Side-chain changes in a nanobody against a DUF302 protein

The nanobody covers a surface made of the target's N-terminal strand, its C-terminal helix, and a few neighboring strand and loop residues. The target is a DUF302 domain-containing protein from Bacillaceae, possibly just one domain of it. Every structure and outcome here is computed, and none is measured.

Target: MQFHYTVISPYAMEETLQKTEAALQEDGFGVLWRFDVAEKLQSKGLPFSHELQILEVCNPEEAHRVLAHNMMASYFLPCKIAVYTEREQVHIGMVKPTALISMLDTDELKQFAEDVERRIALAIDKVVQ

Starting nanobody: QVQLVESGGGLVQAGGSLRLSCAASGFTSDINQMAWYRQAPGKEREWVAAIQGYSGSTKYADSVKGRFTISRDNAKNTVYLQMNSLKPEDTAVYYCYVRSDLEYWGQGTQVTVSA

The predicted pose of the binder on its target:
């Protein structure tokens, strides 16, 4: 089962991060936090040869809507976009909102999750335009 | 079983055209992205063109922009690369790339452009 949406960026790591943040902001997703996982692991003396940054992103109106329906949706918030290197290629990936919402066993949020997923996927696609 | 079957390579004179095809079969997951890469002898594999699964938007390397066109037949899960105004510098093995649940690469098809 494919739980994720992942694409390759033709740009280097930092340019990919900048374009991803810009595209998400254009679609109303604020970047709350950027976490450099490789730097953190290496600072703890753990070998890690990839670059990996996690962007935590939020659209407040969408967060408000899902939380009003089910507080357990907070386990999935904020949305995470991972940008990482693997085999000399830069990847941009996320867990599908539809996969996450399916864990709450509710049809009421299915169409909403599909719409959110499409908007984030289109934003990610803009990076490689 | 996932398969990528590339075709359309060959020998062509400079200024000519070729159309590469990559038929993708056996996928049970969504296809996020399809792309073409190429590798000339003694060089690193380089990205040529990509088409996005959600938007259908396309992007080209500067070296091929205006001469190459990537397109997709969603019903057949087939990606094409129309290569016009070919130059000797375009000589390479061309690889189909598909991003779905995993990354998939084709076997490569040789394109040779003679002066």

Numbering is sequential along each chain and follows no antibody scheme. At the start, the binder's CDR1 lies along the target's first strand, CDR2 sits on the helix, and CDR3 meets the strand and the region around target R87 and H91. Each step tests a mutation on the working design, meaning the best one so far.

The first step is S57G in CDR2, and the modelled interaction gets stronger. The serine rests against the target's terminal Q129, whereas glycine only grazes it. Binder S55 gains a hydrogen bond to Q129, while binder K59 loses its bond to that residue's backbone. Removing the side chain may let the loop settle better around the end of the helix. G57 joins the working design.

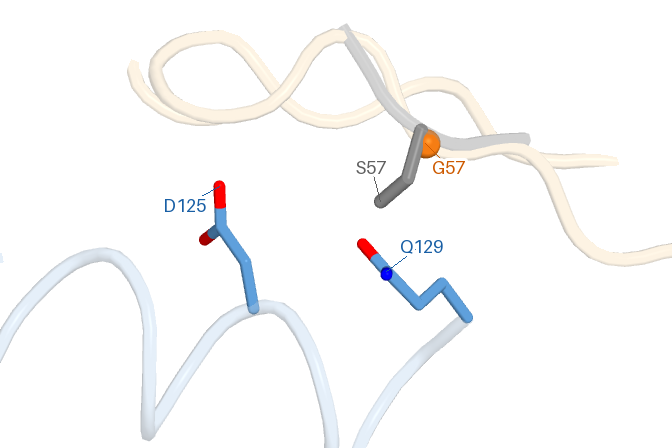
S57G near target D125 and Q129, with the old side chain gray, the new one orange and target residues blue. These views use one predicted model apiece and draw its polar contacts as dashes; only those that persist from model to model count as bonds in the text.

With S55R, also in CDR2, the modelled interaction gets much weaker. The serine hydrogen-bonds to target D125 through both backbone and side chain, and also to Q129. Arginine might seem a natural partner for an aspartate, but the binder no longer has a reliable predicted placement. The site probably needs a small polar group at close range, so S55 stays.

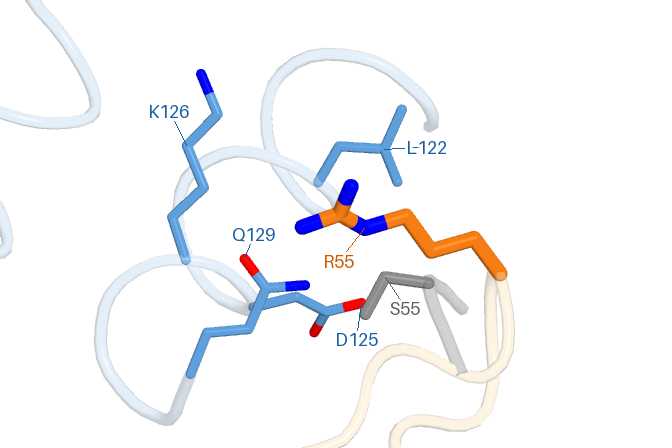
S55R with target L122, D125, K126 and Q129.

R99Y in CDR3 makes the modelled interaction weaker. Arginine leans on target T6. Tyrosine reaches T6, V7, I8 and H91 and hydrogen-bonds to H91, though binder E44 now lies near the similarly charged target E88. That repulsion, or the loss of a flexible, positive side chain, could outweigh the added contacts. The arginine is retained.

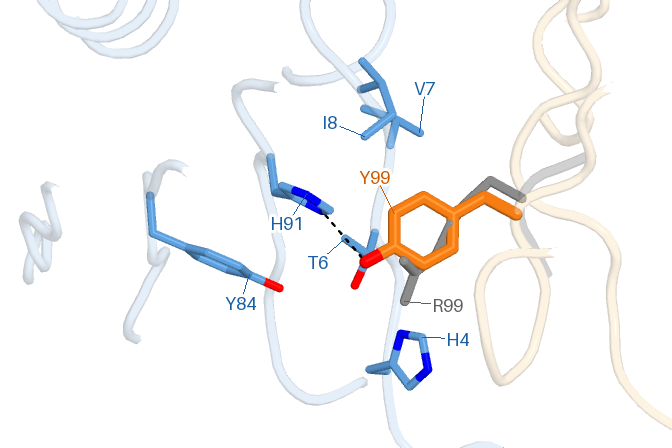
R99Y with target H4, T6, V7, I8, Y84 and H91.

N32L, in CDR1, also gives a weaker modelled interaction. Asparagine touches target Y5 and T6 and hydrogen-bonds to the T6 backbone. Leucine touches both residues and Q2 as well, but its side chain cannot make that bond. An exposed strand backbone likely suits a polar partner better, and the working design keeps N32.

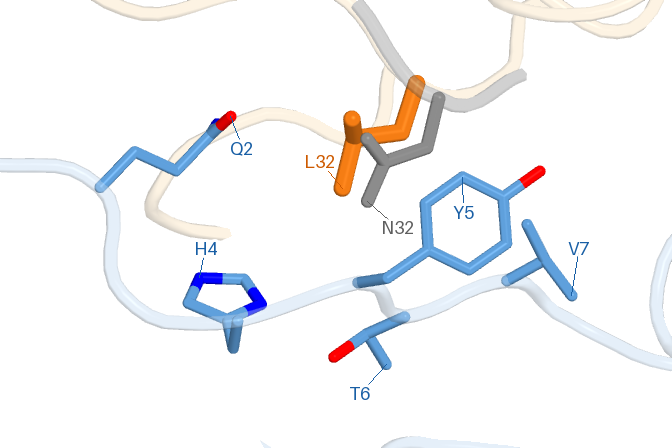
N32L beside target Q2, H4, Y5, T6 and V7.

After Q52F in CDR2, the modelled interaction is far weaker. Glutamine hydrogen-bonds to target D125 and lies against both D125 and V128. With phenylalanine, the prediction finds no dependable binding position. A rigid ring cannot replace the amide's bond and may crowd the helix, so the mutation is dropped.

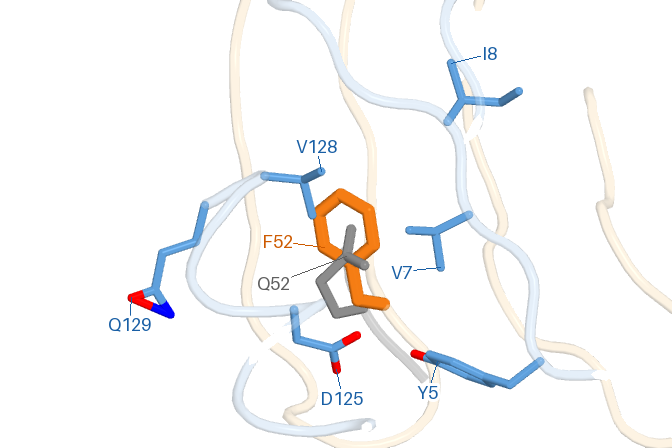
Q52F among target Y5, V7, I8, D125, V128 and Q129.

S29E in CDR1 leaves the modelled interaction about the same. Serine contacts target Q2, and glutamate adds a contact with M1 and a hydrogen bond to the Q2 backbone. Bonds to a probably mobile chain end may be worth little. The working design continues with serine.

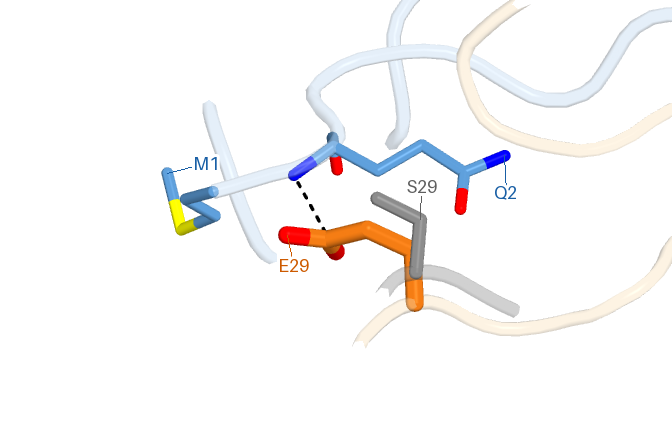
S29E next to target M1 and Q2.

The next step, K59N in CDR2, makes the modelled interaction much stronger. Lysine hydrogen-bonds to target Y11 and touches V128 and Q129. Asparagine preserves the Y11 bond and the Q129 contact, and it forms a hydrogen bond to the V128 backbone. Its short amide seems well sized to link the loop after the first strand with the end of the helix. N59 is carried forward alongside G57.

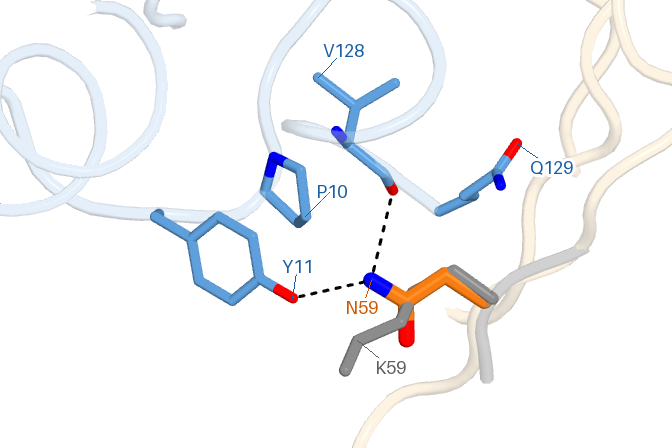
K59N with target P10, Y11, V128 and Q129.

With Q52K the modelled interaction gets much weaker. Lysine could in principle form a salt bridge with target D125, yet the binder's placement becomes uncertain, so there are no trustworthy contacts to compare with glutamine's on D125 and V128. Taken with the phenylalanine result, this suggests that the position depends on the amide's shape and hydrogen bonding. Q52 remains.

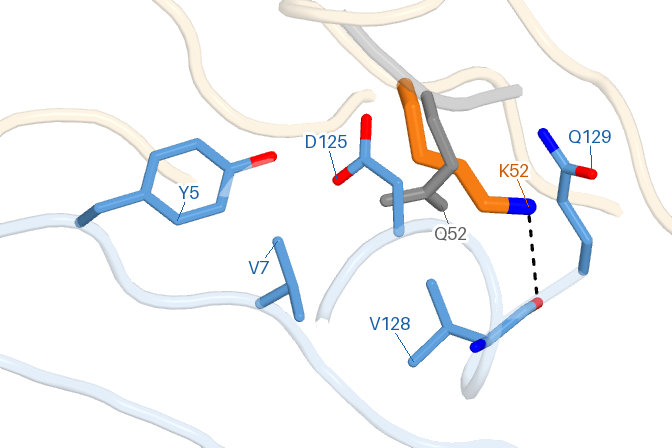
Q52K among target Y5, V7, D125, V128 and Q129.

N32S weakens the modelled interaction. Serine keeps the hydrogen bond to the target T6 backbone and the contact with Y5, but it no longer sits snugly against T6. Leucine offers bulk without the bond and serine the bond with less bulk, so asparagine may do best because it supplies both. It stays in place.

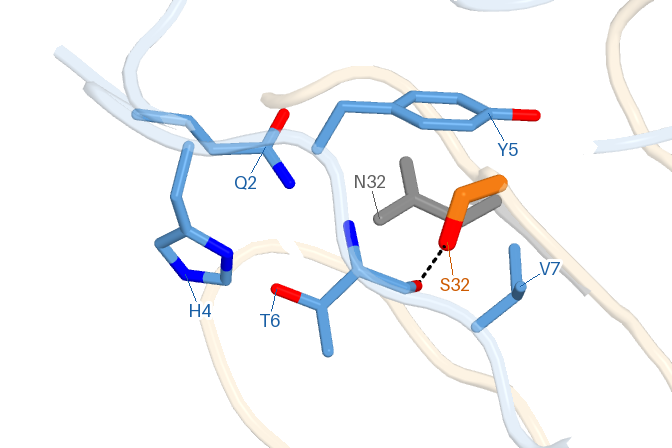
N32S beside target Q2, H4, Y5, T6 and V7.

For Y54L in CDR2, the modelled interaction comes out stronger. Tyrosine spreads across target Y5, R118 and A121, while leucine settles on A121 and L122. A compact aliphatic side chain plausibly fits this nonpolar patch of helix better than a large ring does. Binder N32 loses its close fit against T6 but keeps the backbone bond, so that fit alone is evidently not decisive. L54 enters the working design.

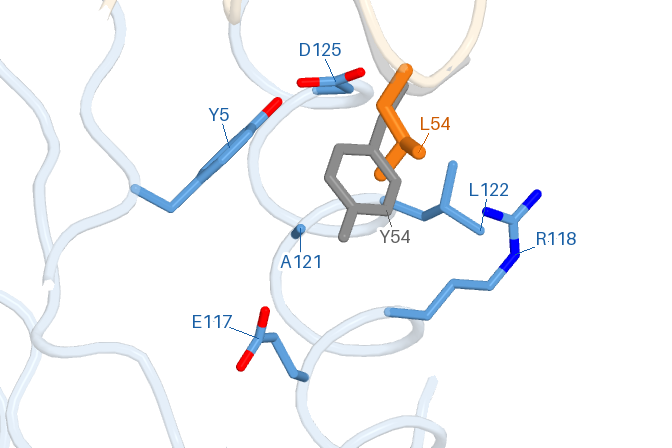
Y54L with target Y5, E117, R118, A121, L122 and D125.

S29P leaves the modelled interaction far weaker. Serine's contact with target Q2 disappears, and proline makes no lasting contact of its own. Binder D30 loses its backbone bond to Q2, and binder N32 loses both its Y5 contact and its bond to T6. New contacts from binder N59 to target P10, and from binder R99 to target H4 and Y84, do not compensate. Since glutamate is tolerated here, proline's restricted backbone is the likely cause, pulling CDR1 away from the strand. The mutation is discarded.

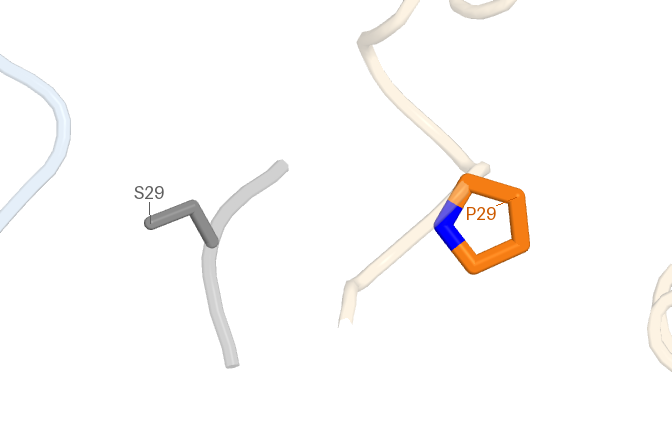
S29P, with the old binder superimposed on the new pose.

With T58H in CDR2, the modelled interaction is essentially unchanged. Both threonine and histidine only brush target Q129, so this side chain appears to have little part in the interface. The working design keeps T58.

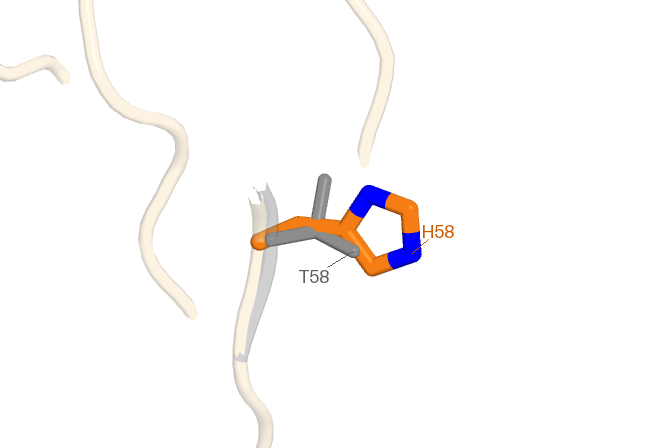
Close-up of T58H.

S55V makes the modelled interaction much weaker. Serine's hydrogen bonds to target D125 and Q129 all vanish, leaving valine in only glancing contact with R118, L122 and Q129. Valine is fairly small, but it is branched and has no hydroxyl. Along with the arginine result, this points to a need for both small size and hydrogen bonding, and serine is kept.

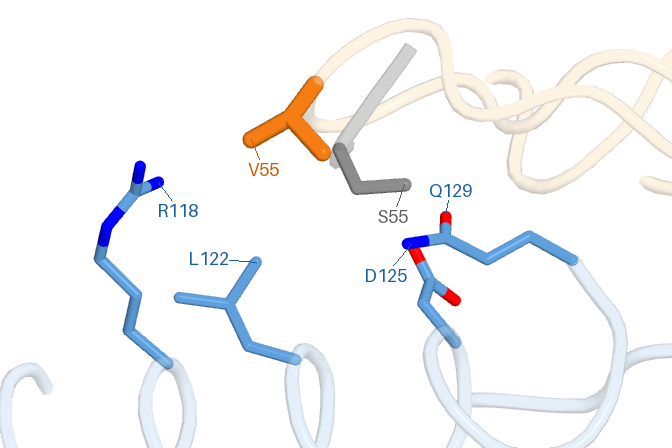
S55V with target R118, L122, D125 and Q129.

Following D101Y in CDR3, the modelled interaction gets far weaker. Aspartate touches target Q2 and bonds to H4 through its own backbone. Tyrosine keeps these, adds a backbone bond to Q2 and lies against F3 and H4, while binder N32 gains a bond to Q2. However, binder D30 and S100 both lose their backbone bonds to Q2. The ring seems to rearrange the target's N-terminus at the expense of the existing network, so D101 stays.

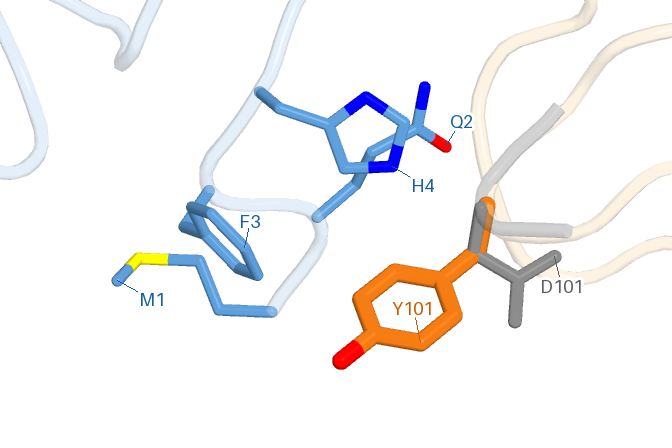
D101Y beside target M1, Q2, F3 and H4.

Q33N in CDR1 gives a much weaker modelled interaction. Glutamine lies along target V7 and I8 and hydrogen-bonds to the I8 backbone. Asparagine has the same amide on a chain one carbon shorter, yet the prediction cannot place the binder with any certainty. Reach probably matters as much as chemistry here, and Q33 is retained.

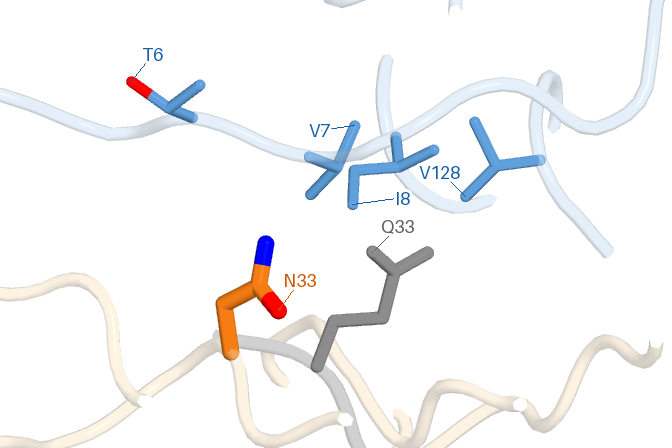
Q33N with target T6, V7, I8 and V128.

With R99W, the modelled interaction becomes far weaker. Tryptophan keeps arginine's contact with target T6, bonds to the T6 backbone and reaches H91. Meanwhile, binder D30 loses its backbone bond to target Q2, binder Q33 loses contact with V7, and binder D101 loses contact with Q2. Both aromatics tried here add local contacts and fare worse, which suggests that a slender, charged side chain better accommodates the surrounding loops. R99 remains.

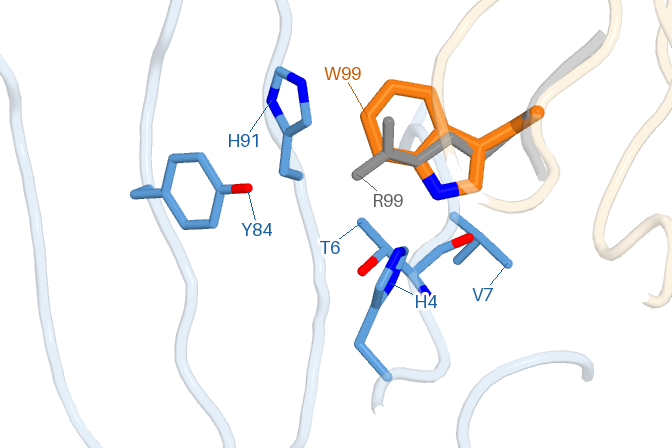
R99W with target H4, T6, V7, Y84 and H91.

The best design overall carries Y54L, S57G and K59N, all in CDR2. Its modelled interaction is much stronger than that of the starting nanobody, and its predicted placement is well defined.

Final nanobody: QVQLVESGGGLVQAGGSLRLSCAASGFTSDINQMAWYRQAPGKEREWVAAIQGLSGGTNYADSVKGRFTISRDNAKNTVYLQMNSLKPEDTAVYYCYVRSDLEYWGQGTQVTVSA

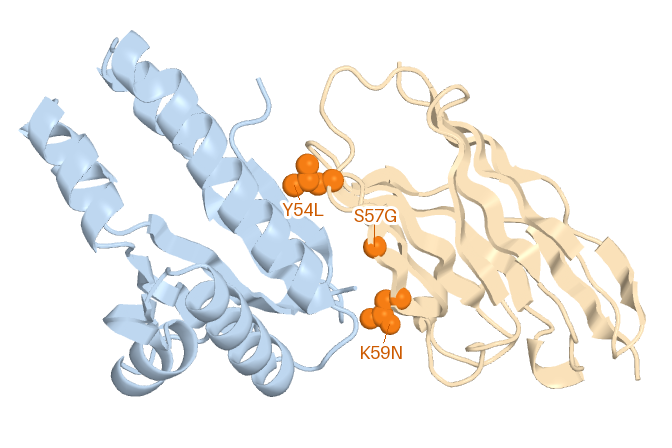
The final complex, with the target pale blue, the binder pale orange and side chains that differ from the start as orange spheres.

On the target's helix, the predictions favor compact, closely fitted side chains. Binder Q52 and S55 hydrogen-bond to target D125, binder L54 covers A121 and L122, and binder N59 links Y11 to the V128 backbone, with glycine preferred to serine at 57. Along the first strand they favor amides of the right length, with binder N32 and Q33 bonding to the backbones of target T6 and I8. They also favor keeping binder R99 and D101, along with the backbone bonds from binder D30 and S100 to target Q2.

The salt bridges from binder D30 to target K96 and from binder E103 to target R87 persist but are untested, as are the contacts of binder Y37, W47 and Y97. Positions 29 and 58 show some tolerance, apart from proline at 29. The predictions argue against long positive or hydrophobic replacements facing D125, and against aromatic rings at 99 and 101, even where they add contacts.